# Fitting a nanobody to a peroxiredoxin

An arginine stood out on the target, at the end of a short loop between two strands, where a tyrosine and an aspartate from the binder met it together. It belonged to a thioredoxin-dependent peroxiredoxin from Alphaproteobacteria, and the binder was a 125-residue nanobody. All structures and binding outcomes here were computed, not measured.

Target sequence: MAKAAATPKTKAANTKAAKVKTASSSANLPAPGSKAPAFNLPADDGGAVTLKGLVGKKVVLYFYPKDDTPGCTTEAIAFSALKKKFDAAGAVVLGVSKDTVEKHCKFRDKHGLTVRLLSDEGGKMLEAYGAWGEKSLYGRKFMGITRTTFLIDGKGVVSKVWPKVKVNGHAEEVLAAVKEL

Starting nanobody: QVQLQESGGGLVQAGGSLRLSCTTSGFTFDNYLLSWFRQAPGEEREFVGAIDWSSGDTYYADSVKGRFTISRDNAKNTFYLQMNSLKTEDTAVYYCAAVDLSGVDDDYENIFDYWGQGTQVTVSS

The two are predicted to dock like this:
């Protein structure tokens, strides 16, 4: 028996399928030079992670739409592949989505991820970091996570923001910025 | 695992009506957009219409507005395409598809996560 579904993904790549439009970033997107908003969230590896608890370390926060989608998987794998280089540069990498800790554990185990994954089920961190914004598809407007990355210095100050991230090459670009900080 | 299966295709005379069903399984419907597409031989797949599962709001391609209606039955995990006033140019394989709107990504062209196998609709003159 043929396995799960002849997916039309190859055919869909040849269609004029819908294009998602992401609205401009909200006014609450923290700017370079500002204090990063506080957070206190559960992680895939247990316990809670707070910004205060990371004082002294550079922090990479990357916000992503959902565990185990193609773009989010590619991004998580790319950051995980650079884990040793981020560690050597004094940085921790945290992925953030609305998925539960249980979903994060499954996502991590499925793909061998080495980044920490934070669960923002309530969406308060997403809103505070301006990563929860308006999108549209076929003229239908909806709220969703805009792929966004922050680099935060050891004093909890935002050093750099990547709004509307494109995944290809991104993890390497972030590592370069970490090294310059 | 999310699965989609279409049914209800067939042969119908122009001016007639037909209702397609898409039975879904393996997910909650929070934040999903469920859609119908169609593809005639030798042509690109085209959007027909969609329903936002949580709100019930519907959206249609201009070519089918006023003739086609999308509805849902939450209890059966099924959504429908009611096709009225059918024309020969509606002849195509019809697919249902689903996407999690929270997982939609601007970087990737292939935005629909799940697709059915398709059902043939043939409108004769």
């Amino acid at each position: 028996m043929a396995k799960a579904a002849a997916t039309p993904k190859t055919k869909a790549a040849n269609t004029k399928a819908a294009k998602v439009k992401t609205a401009s970033s909200s006014a609450n997107l923290p700017a370079p030079g500002s204090k990063a908003p506080a957070f206190n969230l559960p992680a895939d590896d247990g316990g809670a992670v707070t910004l205060k608890g990371l004082v002294g370390k550079k922090v990479v926060l990357y916000f992503y739409p959902k565990d185990d989608t193609p773009g989010c998987t590619t991004e998580a794998i790319a950051f995980s592949a650079l884990k040793k280089k981020f560690d050597a540069a004094g940085a921790v990498v945290l992925g953030v989505s609305k998925d539960t800790v249980e979903k994060h554990c499954k996502f991590r185990d499925k793909h061998g991820l080495t980044v920490r994954l934070l669960s923002d089920e309530g969406g308060k961190m997403l809103e505070a970091y301006g990563a929860w914004g308006e999108k549209s598809l076929y003229g239908r407007k909806f709220m969703g996570i805009t792929r966004t990355t922050f680099l935060i210095d050891g004093k909890g100050v935002v050093s750099k923001v990547w709004p509307k991230v494109k995944v290809n090459g991104h993890a390497e670009e972030v590592l370069a910025a970490v090294k310059e900080l | 695992q999310v699965q989609l299966q279409e049914s209800g295709g067939g042969l119908v005379q122009a001016g007639g009506s037909l209702r397609l069903s898409c039975t879904t399984s393996g997910f909650t419907f929070d934040n999903y957009l469920l859609s119908w597409f169609r593809q005639a031989p030798g042509e690109e797949r085209e959007f027909v219409g969609a329903i936002d599962w949580s709100s019930g709001d519907t959206y249609y391609a201009d070519s089918v507005k006023g003739r086609f209606t999308i509805s849902r039955d939450n209890a059966k995990n099924t959504f429908y395409l009611q096709m009225n006033s059918l024309k020969t140019e509606d002849t195509a394989v019809y697919y249902c598809a689903a996407v999690d709107l929270s997982g939609v990504d601007d970087d990737y062209e292939n935005i629909f996560d799940y697709w059915g196998q398709g059902t043939q609709v043939t409108v004769s003159s």

Numbering runs sequentially along each chain, without an antibody scheme. At the start, binder D52 and Y59 held that arginine, target R140, while binder L33, F47, L101 and I111 covered target L137, Y138 and F142. In CDR3, the third binding loop, D100 and D105 formed salt bridges with target K66 and R147. Each design was built on the best one so far, called the template.

## 1. Y59W, S102R and I111V

With Y59W, S102R and I111V, predicted affinity was maintained. Binder W59 still lay against target R140 and added a hydrogen bond to the Y138 backbone, while V111 kept the isoleucine's partners. However, R102 brought positive charge near target K66 and K103, which may have offset the gains. The template stayed.

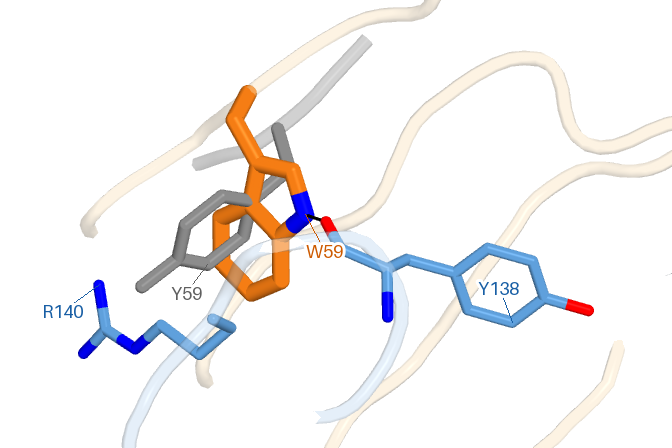
Y59W beside target Y138 and R140, with the old side chain gray, the new one orange and target residues blue. The close-ups each come from a single predicted structure, whose polar contacts are dashed; some don't hold up in repeat predictions, and the text doesn't count them.

## 2. V104Y

The binder was modified through V104Y, and its predicted affinity held steady. The tyrosine kept the backbone hydrogen bond to target K135 and traded contact with V20 for K135, L137 and F142 as the pose shifted. The edit was not kept.

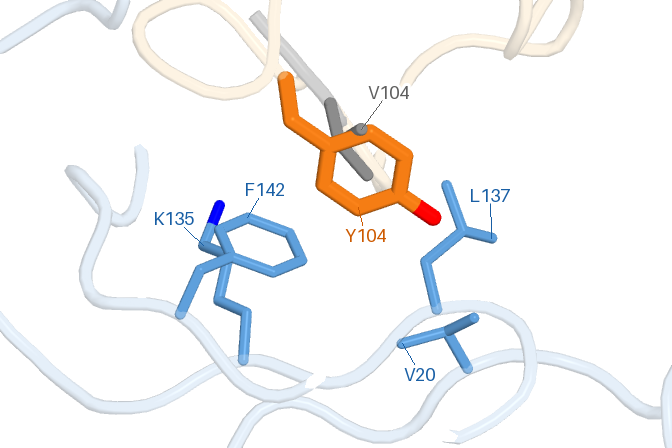
V104Y among target V20, K135, L137 and F142.

## 3. N31I, D105Q and Y108H

Against the template, the N31I, D105Q and Y108H variant was predicted to bind more weakly. It could not be placed reliably on the target. Previously, binder D105 had paired with target R147, Y108 had rested on target G71, and N31 had no regular partner. Losing the salt bridge is a plausible cause, but the edits were not separated.

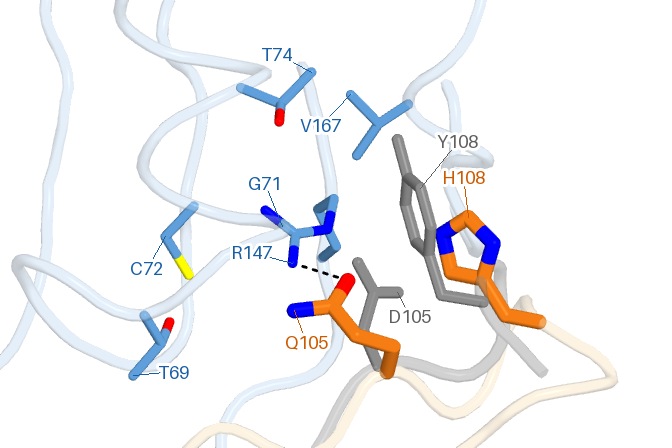
D105Q and Y108H near target T69, G71, R147 and V167.

## 4. G103A

G103A pushed predicted binding neither up nor down. The glycine had only grazed target P65, K66 and T69, whereas alanine settled against K66. The pose shifted and contacts appeared elsewhere, without earning the edit a place in the template.

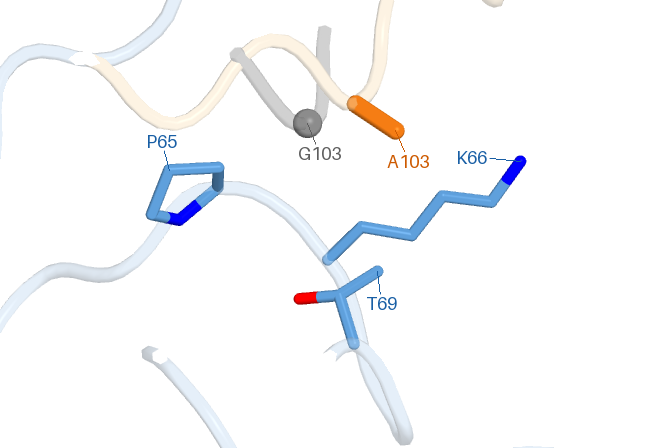
G103A facing target P65, K66 and T69.

## 5. Y59L

Y59L left computed affinity about the same. The tyrosine had leaned on target R140, and the leucine leaned on Y138 instead. An aromatic ring thus seemed optional here, though the template retained it.

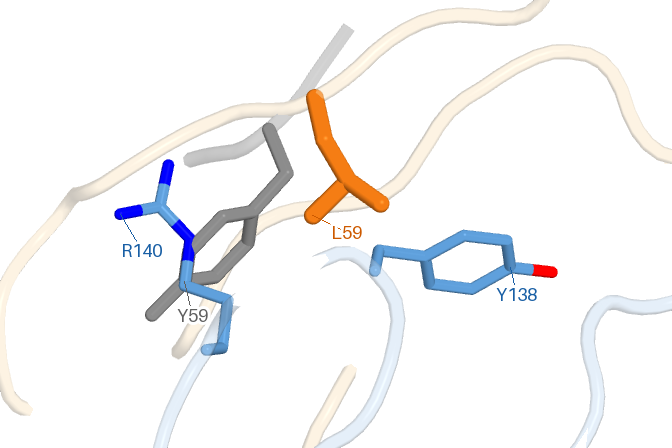
Y59L beside target Y138 and R140.

## 6. L101N and D106S

The binder took on L101N and D106S, and its predicted affinity fell. N101 still touched target F142 and gained a hydrogen bond to R140, while S106 exchanged a hydrogen bond to target T22 for contact with V20. A polar amide may suit the phenylalanine less well than leucine did, or the lost aspartate may have mattered.

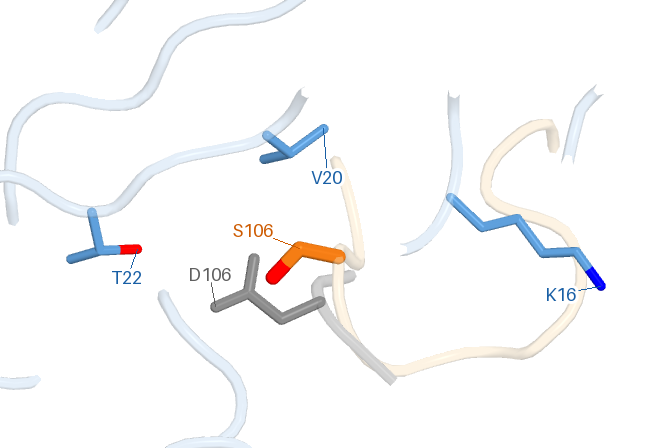
D106S near target K16, V20 and T22.

## 7. D52Q and D106F

Compared with the template, the D52Q and D106F variant was expected to bind more weakly. No dependable pose emerged. Glutamine removed the charge that binder D52 had paired with target R140, and a phenylalanine side chain could not replace D106's hydrogen bond to target T22. Either loss could have been responsible.

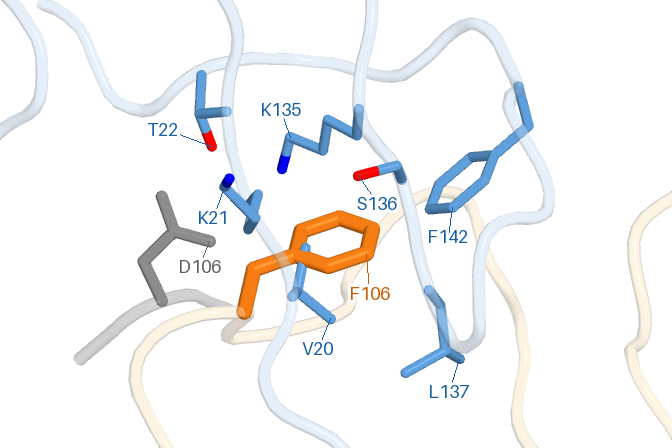
D106F laid onto the earlier design's pose, near target V20, T22 and K135.

## 8. G103Y

G103Y pushed predicted binding downward. The tyrosine pressed against target K66, which glycine had only brushed. Alanine had reached the same lysine without penalty, so this spot may accommodate a methyl group more easily than a whole ring.

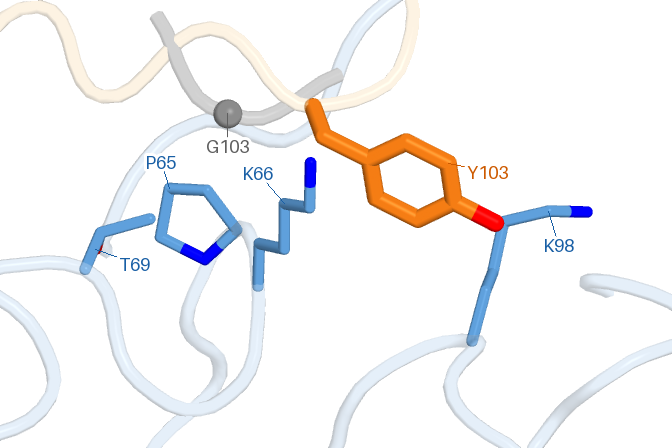
G103Y facing target P65, K66, T69 and K98.

## 9. Y108S

After Y108S, predicted affinity was maintained. Serine only skimmed target P70 and G71, where tyrosine had rested on G71. New contacts may have compensated, including a backbone hydrogen bond between binder S102 and target I145. The starting nanobody remained the template.

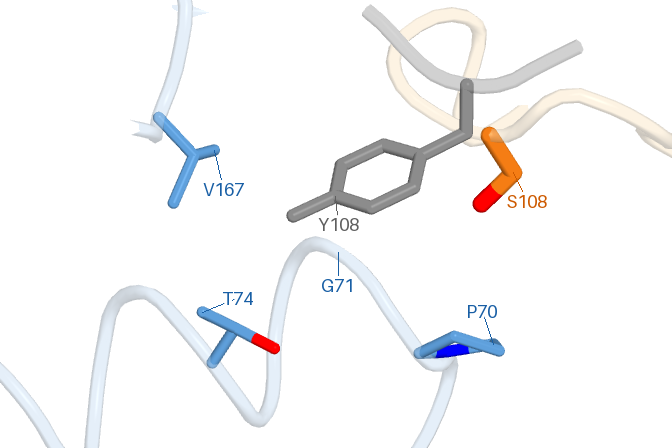
Y108S near target P70, G71, T74 and V167.

## 10. L33F and D107Q

The binder was modified through L33F and D107Q, and its predicted affinity rose. In CDR1, F33 kept target L137 and Y138 and also reached R140. Q107 preserved the hydrogen bond to the target V167 backbone but lay against V167 in place of K166. Binder F112 also met target L137. Broader packing may explain the gain, and both edits entered the template.

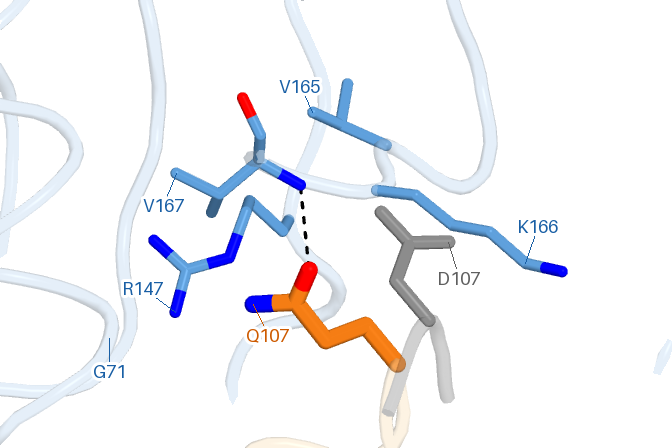
D107Q beside target R147, K166 and V167.

## 11. V104Y

Against the new template, the V104Y variant was predicted to bind more tightly. Valine had touched target V20 and F142, while tyrosine spread across K135, L137 and F142 without the backbone hydrogen bond to K135. As the pose shifted, binder Q107 moved its hydrogen bond from the backbone of target V167 to that of R147, and binder D106 lost its bond to target T22.

The same edit had been neutral in design 2, so its value apparently depended on the rest of the binder. This time it was kept.

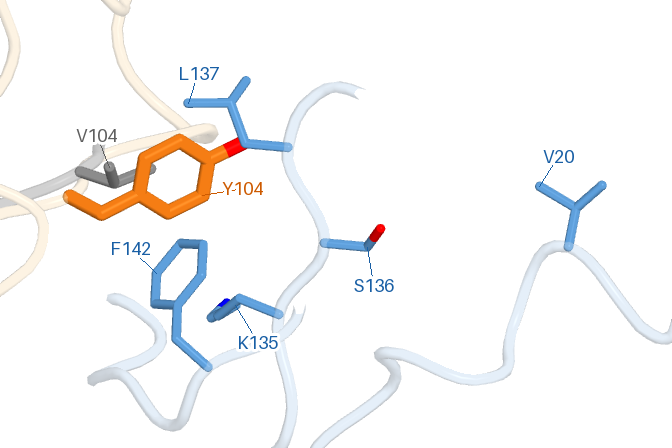
V104Y among target V20, K135, S136, L137 and F142.

## 12. F29S, N110G and I111Q

Together, F29S, N110G and I111Q pushed predicted binding upward. Binder position 29 had no lasting target contact before or after, G110 came just within reach of target L137 and Y138, and Q111 gave up the isoleucine's contact with L137. In the shifted pose, binder Q107 regained target V167, while F33 lost target Y138. These contacts do not readily explain the gain. All three edits were carried forward.

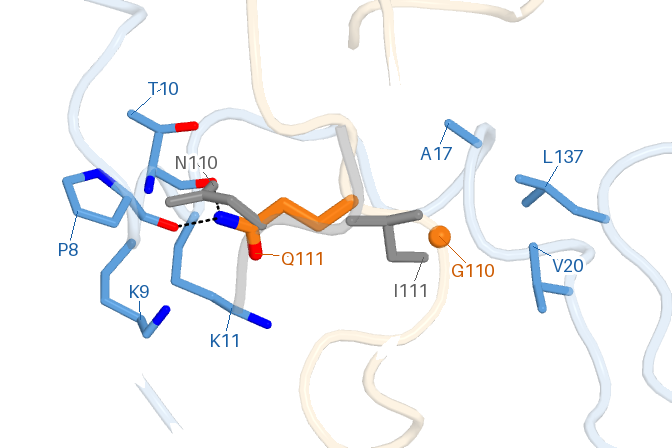
I111Q and N110G, with the old binder laid onto the new pose, near target P8, K11, V20 and L137.

## 13. S54R

With S54R, computed affinity was essentially unchanged. Neither serine nor arginine engaged the target consistently from this CDR2 position, which probably explains the indifference. The template stayed.

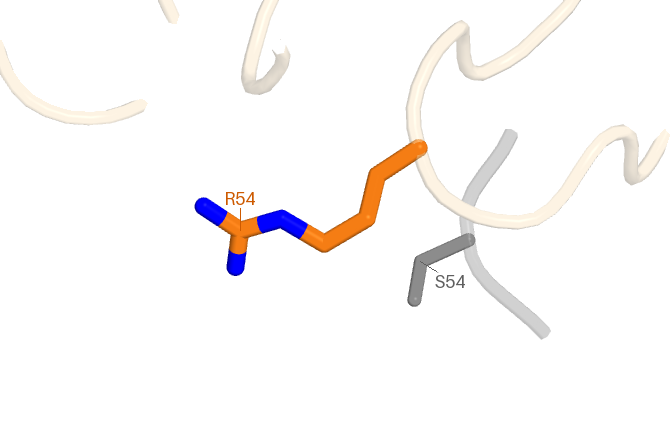
S54R, with no target residue close enough to be drawn.

## 14. Q111Y

The binder received Q111Y, and its predicted affinity fell. Neither side chain held a stable target contact, and the shifted pose even restored a backbone hydrogen bond between binder Y104 and target K135. The contacts leave this loss unexplained.

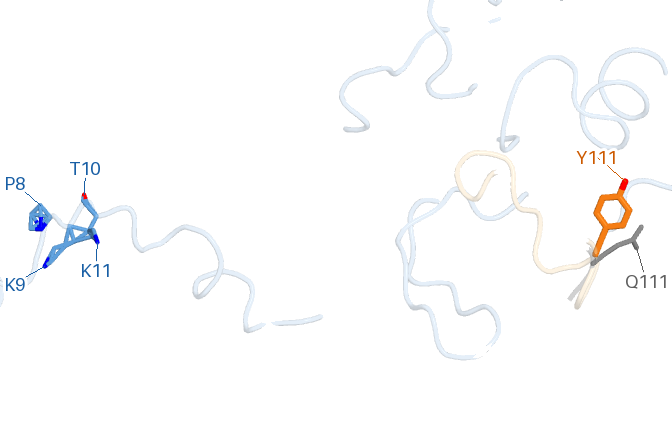
Q111Y near target P8, K9, T10 and K11.

## 15. Y104V, D106E and Q107D

Next to the template, the Y104V, D106E and Q107D variant was predicted to bind more weakly. V104 lost target L137 and returned to V20 and its backbone hydrogen bond with K135. D107 lay against target K166 instead of V167. E106 kept both the hydrogen bond to target T22 and the salt bridge to K135 that D106 made in this template. The altered packing at 104 and 107 seemed the likelier cause.

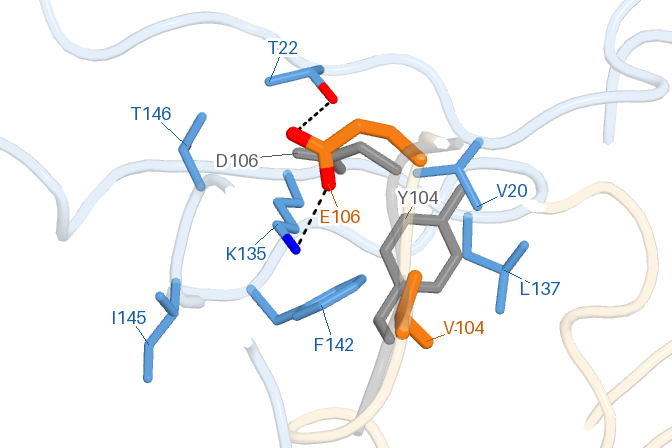
Y104V and D106E among target V20, T22, K135, L137 and F142.

## 16. F33L

F33L left predicted binding about where it was. Leucine touched target L137 and R140, just as phenylalanine had. This hints that D107Q mattered more in design 10, although the binder had changed since then. The template kept F33.

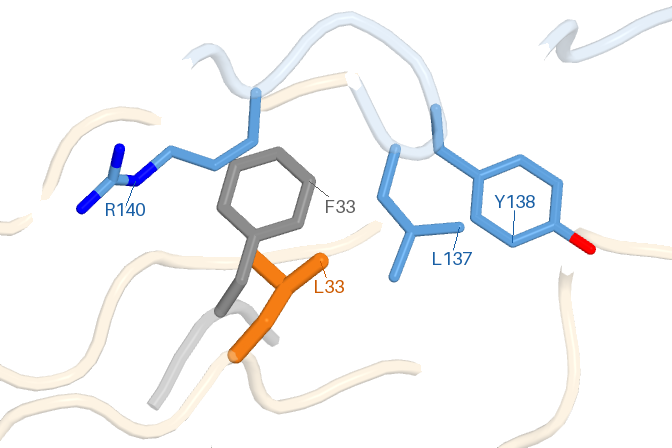
F33L beside target L137, Y138 and R140.

## 17. D106E

With D106E alone, predicted affinity was maintained. The longer acid kept the salt bridge to target K135 and still touched T22, though without the hydrogen bond. This points to the other two edits, or the combination, as the problem in design 15. The template kept D106.

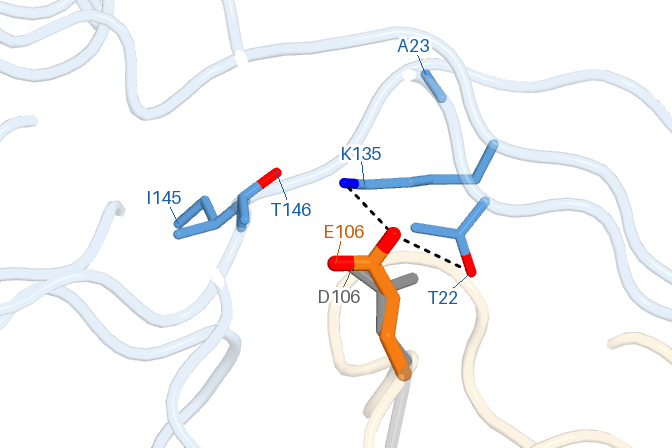
D106E near target T22, A23 and K135.

## What this target wants

The best design overall was design 12, predicted to bind far better than the start. It carried F29S, L33F, V104Y, D107Q, N110G and I111Q.

Final nanobody: QVQLQESGGGLVQAGGSLRLSCTTSGFTSDNYFLSWFRQAPGEEREFVGAIDWSSGDTYYADSVKGRFTISRDNAKNTFYLQMNSLKTEDTAVYYCAAVDLSGYDDQYEGQFDYWGQGTQVTVSS

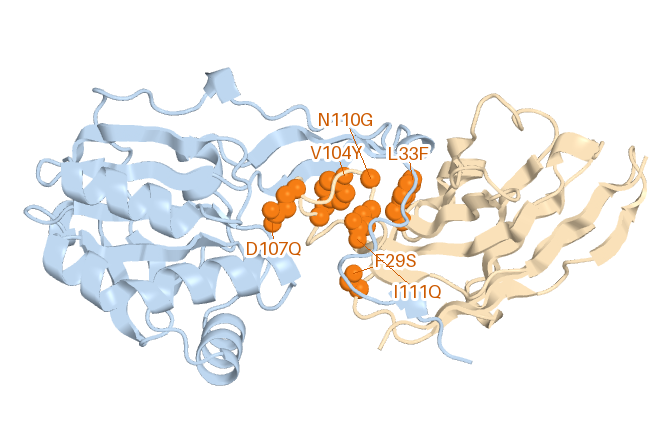
The final complex, with the target pale blue, the binder pale orange and side chains that differ from the start as orange spheres.

The predictions favor hydrophobic cover over target L137, Y138 and F142, supplied by binder F33, F37, F47, L101, Y104 and F112. Leucine served about as well as an aromatic at 33 and 59. Tyrosine at 104 helped once F33 and Q107 were present, and that glutamine ended up hydrogen-bonded to the target V167 backbone. S29, G110 and Q111 were favored as a group, for unclear reasons.

Around that patch, the predictions favor acids facing the target's positive charges: binder D52 with R140, D100 with K66, D105 with R147, and either aspartate or glutamate at 106 with K135. Every design that removed the acid at 52, 105 or 106 fared worse, though always alongside other edits. The predictions also argue for keeping binder position 103 small, avoiding tyrosine at 111 and, more tentatively, keeping positive charge away from target K66.